# Reading a Minibinder Interface with a DUF3040 Protein

The target, a DUF3040 domain-containing protein: MTELRTAVSRLRRELAGHPSEFPDRGIAEDELAALDAMAASGTPEIPRLRRSLLLVAGAIGSVSALAPGLRAVRIAVDLFGEPPRHS

The starting minibinder, 65 residues long: STLEEEVIKTFRELLRRAREGMGISGGASEEEVRYEVSKLRSILSVMNIDMTEKKMREIVKEFTQ

Backbone model:
Amino acid sequence: MTELRTAVSRLRRELAGHPSEFPDRGIAEDELAALDAMAASGTPEIPRLRRSLLLVAGAIGSVSALAPGLRAVRIAVDLFGEPPRHS
Amino acid sequence: STLEEEVIKTFRELLRRAREGMGISGGASEEEVRYEVSKLRSILSVMNIDMTEKKMREIVKEFTQ
């Protein structure tokens, strides 16, 4: 929860400061805002988290400067929707 | 894998909706295939999922029928 919000906030800041225009910037901005809102709710639907992550990845996945931030969000989403590890 | 299945399912829905929103129908051109494969490749890379280029092209072509 906290890790997801931290990762999303950082990536939103990096995207806002990114100097280049690219076709799907608006989609990335919108879906990162949705991820932030879901993280703030404390009980997000896992499929919705994954959908937003996939939209962001499709929009900015080729922007190398944003890759570390995107990977951090992916890791945080995985932790939030954790698979059972300790039964 | 369950994660791979979820990624592909979500990509299918997103591609379908994008094409509807732009009024695109029928088979994808090679330009559209390359573009959508590039997006899928980026998604799979972020999610740490291995997939061959051939498989990615098959998925995109199947979803644009």
């Amino acid at each position: 929860m906290t890790e997801l919000r931290t990762a999303v906030s950082r990536l939103r800041r990096e995207l806002a400061g990114h100097p280049s225009e690219f076709p799907d910037r608006g989609i990335a901005e919108d879906e990162l805002a949705a991820l932030d809102a879901m993280a703030a709710s404390g009980t997000p639907e896992i499929p919705r988290l994954r959908r937003s992550l996939l939209l962001v990845a499709g929009a900015i996945g080729s922007v190398s400067a944003l890759a570390p931030g995107l990977r951090a969000v992916r890791i945080a989403v995985d932790l939030f929707g954790e698979p059972p590890r300790h039964s | 894998s369950t994660l791979e299945e979820e990624v592909i399912k979500t990509f299918r829905e997103l591609l379908r909706r994008a094409r509807e929103g732009m009024g695109i129908s029928g088979g994808a051109s090679e330009e559209e295939v390359r573009y959508e494969v590039s997006k899928l490749r980026s998604i799979l890379s972020v999610m740490n999922i291995d997939m061959t280029e051939k498989k990615m092209r098959e998925i995109v072509k199947e979803f644009t029928q």

The site on the target is mostly helical. It includes a nonpolar patch formed by I27, L53, L54, L55, A57, G58 and A59, a loop carrying G61 and S62, the acidic residues D24, D30 and E31, and the basic residues R50, R51 and R74.

All structures and binding changes described here are computed predictions, not experimental observations. Each variant is made from, and compared with, the template, meaning the best design so far. Mutations always refer to the binder, and target residues are marked as such.

## Helix 2 and the target surface

Q: The starting design has no reliable modelled placement on the target, so S45 in helix 2 has no assignable contacts. Is S45->W predicted to be harmful or helpful to the complex?

A: Neither; the prediction is roughly neutral. W45 rests against target R71, but this contact apparently adds little. The starting design remains the template.

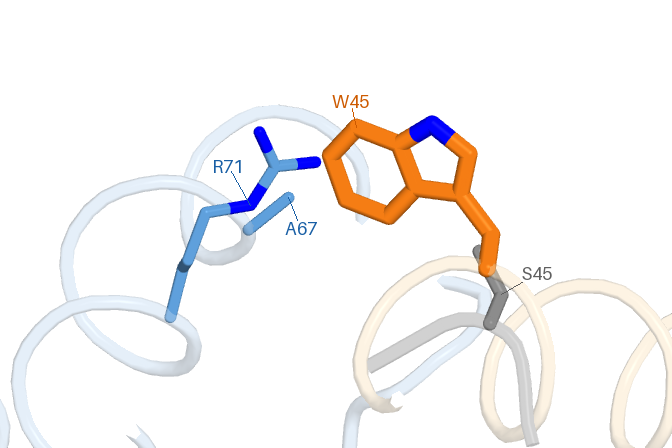
S45->W near target A67 and R71, with the old side chain in gray, the new one in orange and target residues in blue. In every panel, a dashed line is a polar contact in that particular model; the description keeps to bonds found in a majority of the models.

Q: The contacts of I43, also in helix 2, are likewise undefined. Does I43->F disrupt the binder's predicted association with the target?

A: No, association is predicted to improve, and this variant becomes the template. F43 lies against target L54, A57 and G58. Alanine and glycine leave a shallow surface that the broad ring may cover well.

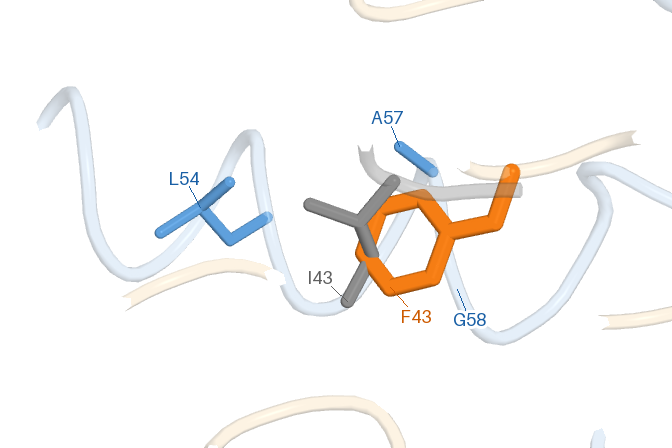
I43->F with target L54, A57 and G58.

## The nonpolar patch and its neighboring loops

Q: L14 in helix 1 contacts target I27, L55 and G58. Does the L14->W variant retain, exceed or fall short of the template's predicted binding?

A: It falls far short, and the model can no longer place the binder reliably. Tryptophan may be too bulky for the space that leucine occupies.

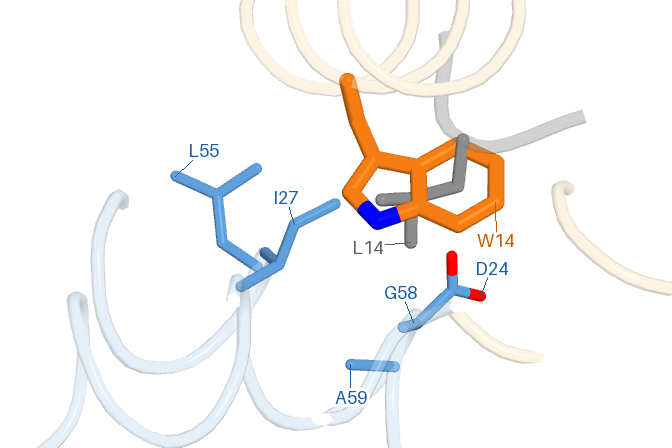
L14->W with target D24, I27, L55, G58 and A59.

Q: S42 in helix 2 sits against target S62. Is S42->I harmful or helpful to the modelled complex?

A: Very harmful, leaving no dependable binding geometry. In this template, a larger, branched side chain may be hard to fit beside the target loop.

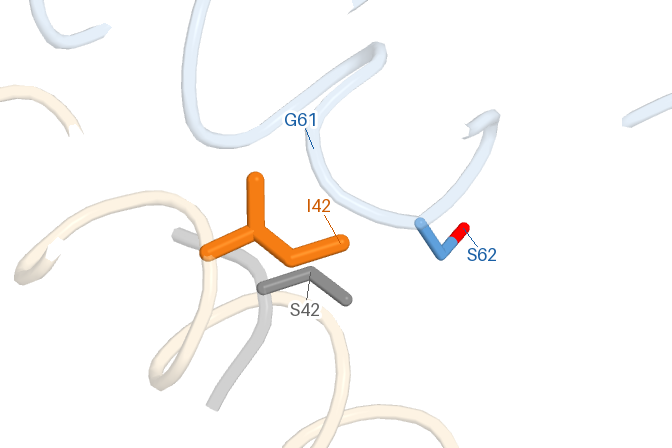
S42->I beside target G61 and S62.

Q: In helix 2, K39 forms a salt bridge with target D24, while V46 touches target L70 and has a backbone hydrogen bond to target R74. Does K39->L + V46->Q disrupt the predicted association?

A: Yes, severely, and the binder's position becomes uncertain. Leucine cannot form the salt bridge, and glutamine puts a polar group at a nonpolar contact. Either could be responsible.

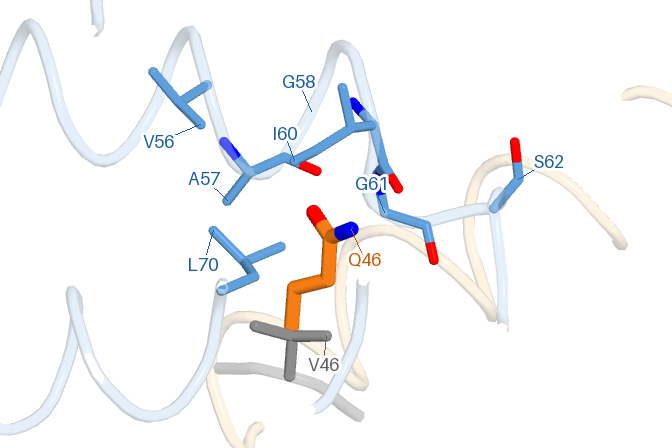
V46->Q, with the variant overlaid on the template's pose, near target V56, A57, G58, I60, G61, S62 and L70.

Q: In helix 1, L3 grazes target R50 and L54, and V7 only brushes target L54. Does L3->A + V7->M retain, exceed or fall short of the template's computed binding?

A: It falls short, with no well-defined complex. Such light contacts do not readily explain the loss, and neither mutation can be singled out.

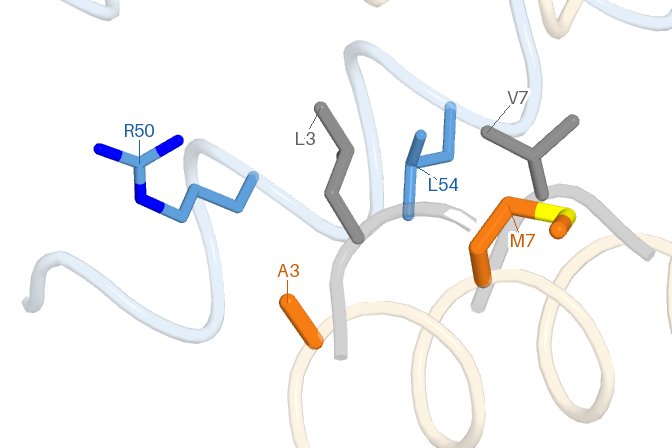
L3->A + V7->M near target R50 and L54.

Q: L14 meets target I27, L55 and G58, while V46 meets target L70 and R74. Is L14->R + V46->L expected to harm or help the complex?

A: It is predicted to do great harm, and no new contacts can be trusted. Burying arginine's charge on a nonpolar patch is a plausible cause, although the longer side chain at position 46 may contribute.

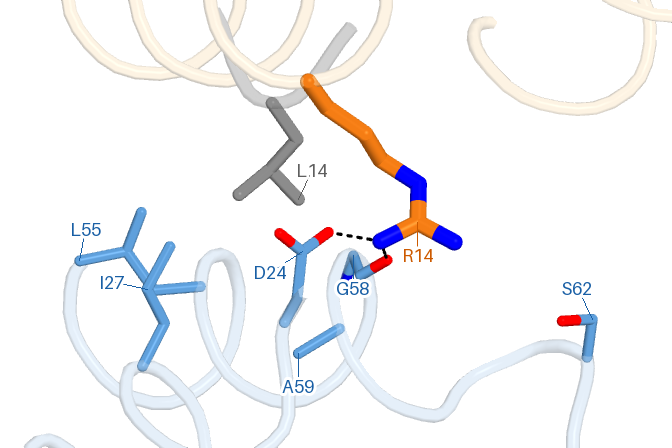
L14->R with target D24, I27, L55, G58, A59 and S62.

Q: F43 covers target L54, A57 and G58. Does F43->V disrupt the modelled association?

A: Yes, predicted association weakens, and the binder has no settled placement. Valine is nonpolar too, but probably too short to cover the same surface.

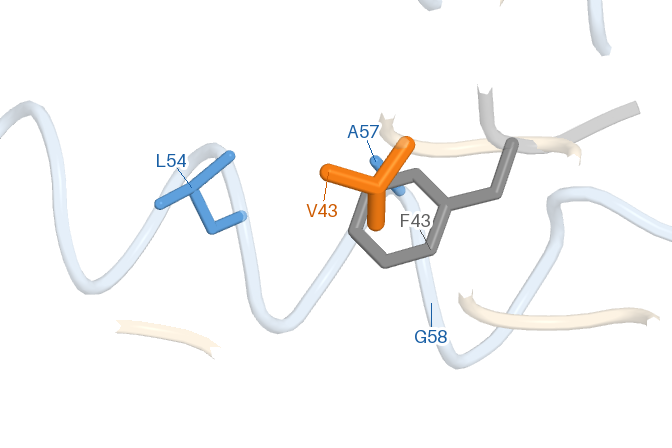
F43->V with target L54, A57 and G58.

## Charged side chains around the interface

Q: K39 pairs with the negative charge of target D24. Does K39->T retain, exceed or fall short of the template's predicted binding?

A: It falls far short, without a reliable docked arrangement. Threonine is polar, but lacks lysine's reach and positive charge, which suggests that polarity alone is not enough here.

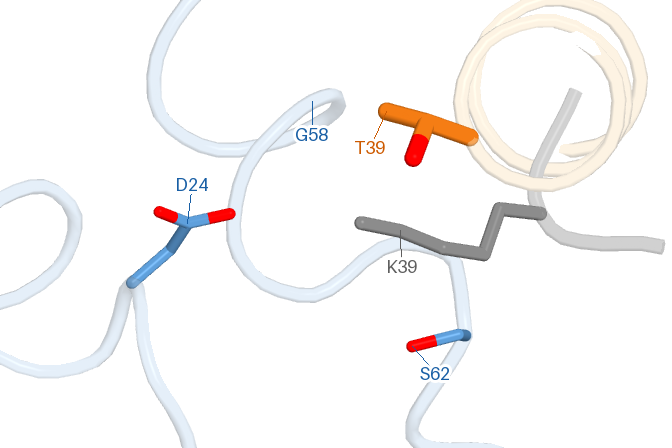
K39->T with target D24, G58 and S62.

Q: Starting from that same salt bridge to target D24, is K39->E harmful or helpful to the computed complex?

A: Very harmful, and the binder's placement is again unclear. Glutamate keeps much of the length but reverses the charge, probably turning attraction into repulsion.

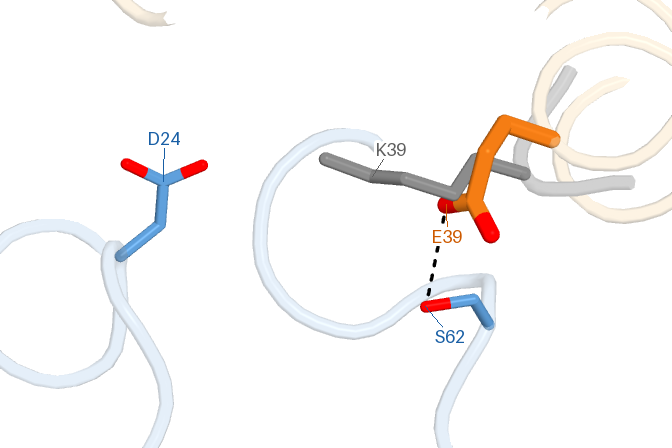
K39->E with target D24 and S62.

Q: K9 in helix 1 makes no consistent contact with the target. Does K9->D disrupt the predicted association?

A: No, association is promoted in the model, and D9 joins the template. It has no consistent target contact in this variant either, so direct contacts do not explain the gain. A more negative helix may suit the target's R50 and R51 at a distance.

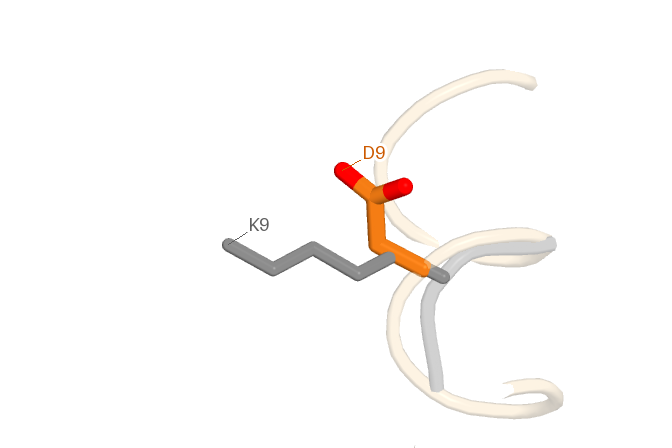
K9->D, with no target residue near enough to be drawn.

## The binding face of both helices

Q: L14 contacts target I27, L55 and G58, A18 in helix 1 has no regular target partner, and F43 contacts target L54, A57 and G58. Does L14->F + A18->H + F43->I retain, exceed or fall short of the template's predicted binding?

A: It far exceeds it, and all three mutations are carried forward. F14 lies against target D24, I27, G58 and A59, H18 touches and hydrogen-bonds to target D24, and the restored I43 meets target L54 and G58.

Other contacts shift too. Binder R17 loses its close approach to the like-charged target R51 and pairs with target E31, while binder Y35 hydrogen-bonds to target D24. Binder K39 trades its salt bridge for a hydrogen bond to the backbone of target G58, and binder S42 eases away from target G61. The binder seems to settle into a more complementary fit, though no single mutation can take the credit.

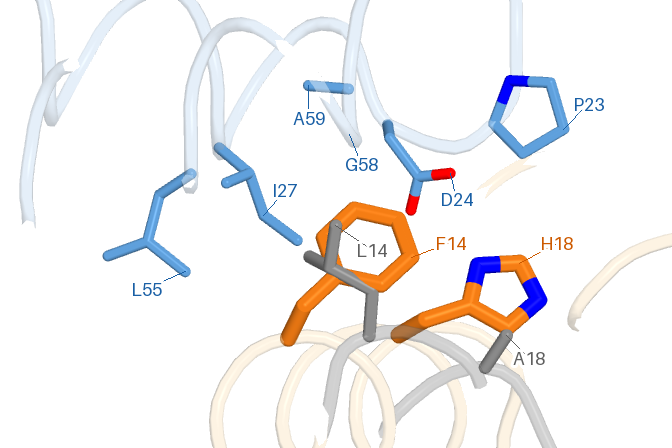
L14->F + A18->H with target P23, D24, I27, L55, G58 and A59.

Q: K39 now hydrogen-bonds to target S62 and to the backbone of target G58 and A59. Is K39->D predicted to be harmful or helpful?

A: Harmful, even though binder F14 gains contact with target L55. D39 cannot donate lysine's hydrogen bonds and sits near the like charge of target D24. Both effects probably count against it.

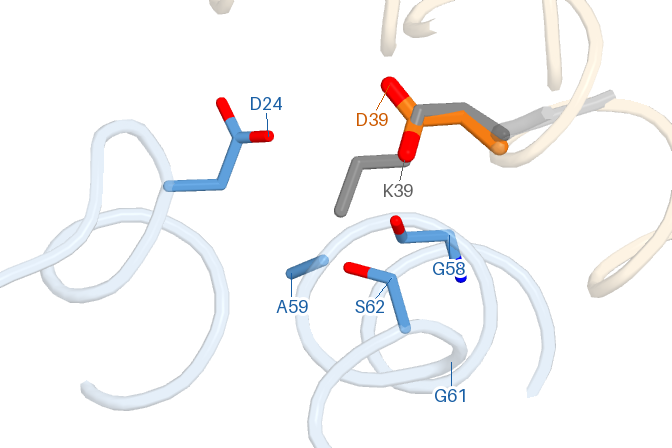
K39->D with target D24, G58, A59, G61 and S62.

Q: E6 in helix 1 forms a salt bridge with target R50, H18 hydrogen-bonds to target D24, and I43 touches target L54 and G58. Does E6->R + H18->Y + I43->V disrupt the modelled association?

A: Yes, severely, leaving no trustworthy arrangement. Arginine could repel target R50, tyrosine may not fit where histidine does, and valine offers less packing surface. Their shares of the loss cannot be separated.

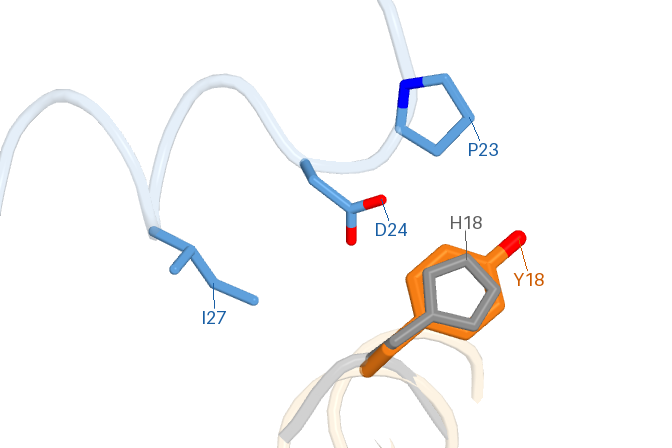
H18->Y, with the variant overlaid on the template's pose, near target P23, D24 and I27.

Q: In helix 2, E36 has no lasting target contact, and S42 only skims target A57, G61 and S62. Does E36->L + S42->I retain, exceed or fall short of the template's computed binding?

A: It exceeds it and becomes the template. I42 packs against target A57, G61 and S62, while L36 has no lasting target partner. Binder T10 gains contact with target R51, binder F14 with target L55, and binder V46 forms a backbone hydrogen bond to target R74. Binder K39 loses its bond to the backbone of target A59.

S42->I alone is strongly unfavorable in the earlier template. The intervening mutations may have made room for isoleucine, or E36->L may contribute, and this comparison cannot tell which.

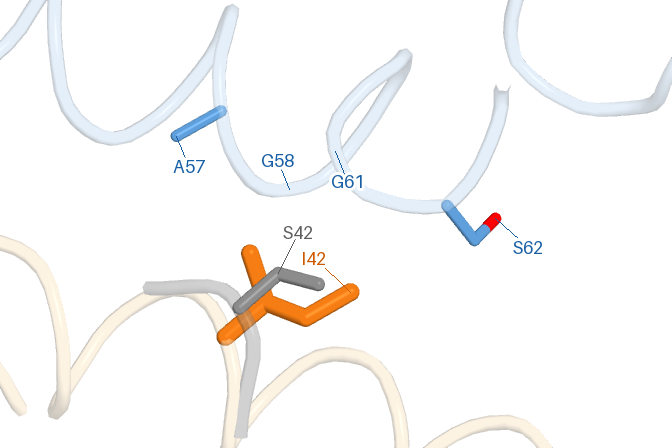
S42->I with target A57, G58, G61 and S62.

Q: F14 contacts target D24, I27, L55, G58 and A59, H18 bonds to target D24, and M47 in helix 2 rests on target R50 and L54. Is F14->L + H18->K + M47->W harmful or helpful to the predicted complex?

A: Very harmful, with no dependable placement, so the template is kept. Leucine may underfill the space, lysine may miss histidine's bonding geometry, and tryptophan may crowd its neighbors, but none is tested alone.

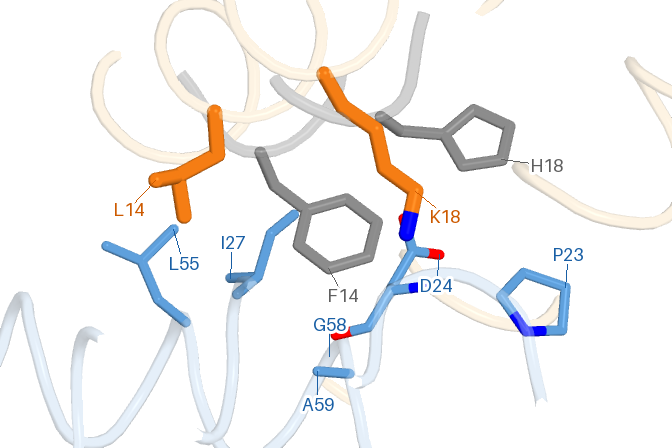
F14->L + H18->K, with the variant overlaid on the template's pose, near target P23, D24, I27, L55, G58 and A59.

## The whole interface

The best design overall carries K9->D + L14->F + A18->H + E36->L + S42->I. It is predicted to bind far better than the starting design, and its interface is modelled with confidence.

Its sequence: STLEEEVIDTFREFLRRHREGMGISGGASEEEVRYLVSKLRIILSVMNIDMTEKKMREIVKEFTQ

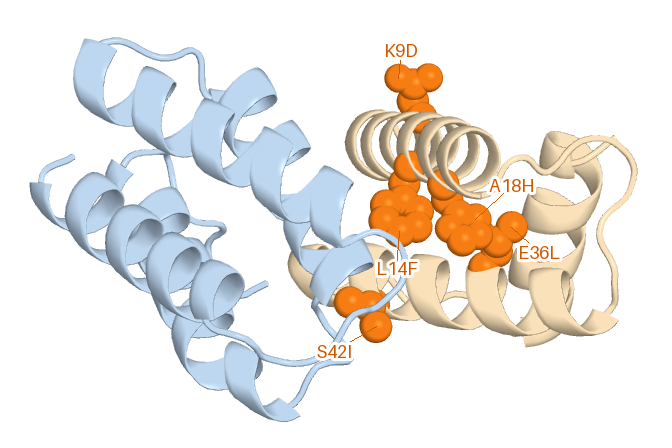
The final complex, with the target in pale blue, the binder in pale orange and side chains that differ from the start as orange spheres.

## What this target wants from a binder

The predictions favor a nonpolar center built from both helices. Binder F14 covers the patch around target I27 and L55, binder I43, V46 and M47 gather around target L54, and binder I42 meets the loop at target G61 and S62. Context seems to matter at positions 42 and 43, where isoleucine appears in both better and worse designs.

Around that center, they favor matched polar groups. Acidic binder residues E6, D9 and E13 pair with target R50 or R51 in the final model, although E13 also lies near the like-charged target E31. Binder R17 pairs with target D30 and E31, and binder H18 and Y35 hydrogen-bond to target D24. Position 39 prefers lysine, a long, positive hydrogen-bond donor, over every replacement tried.

The predictions argue against threonine or an acid at position 39, tryptophan at 14 and valine at 43. Arginine at 6 or 14 also looks unfavorable, though that evidence comes only from combined mutations.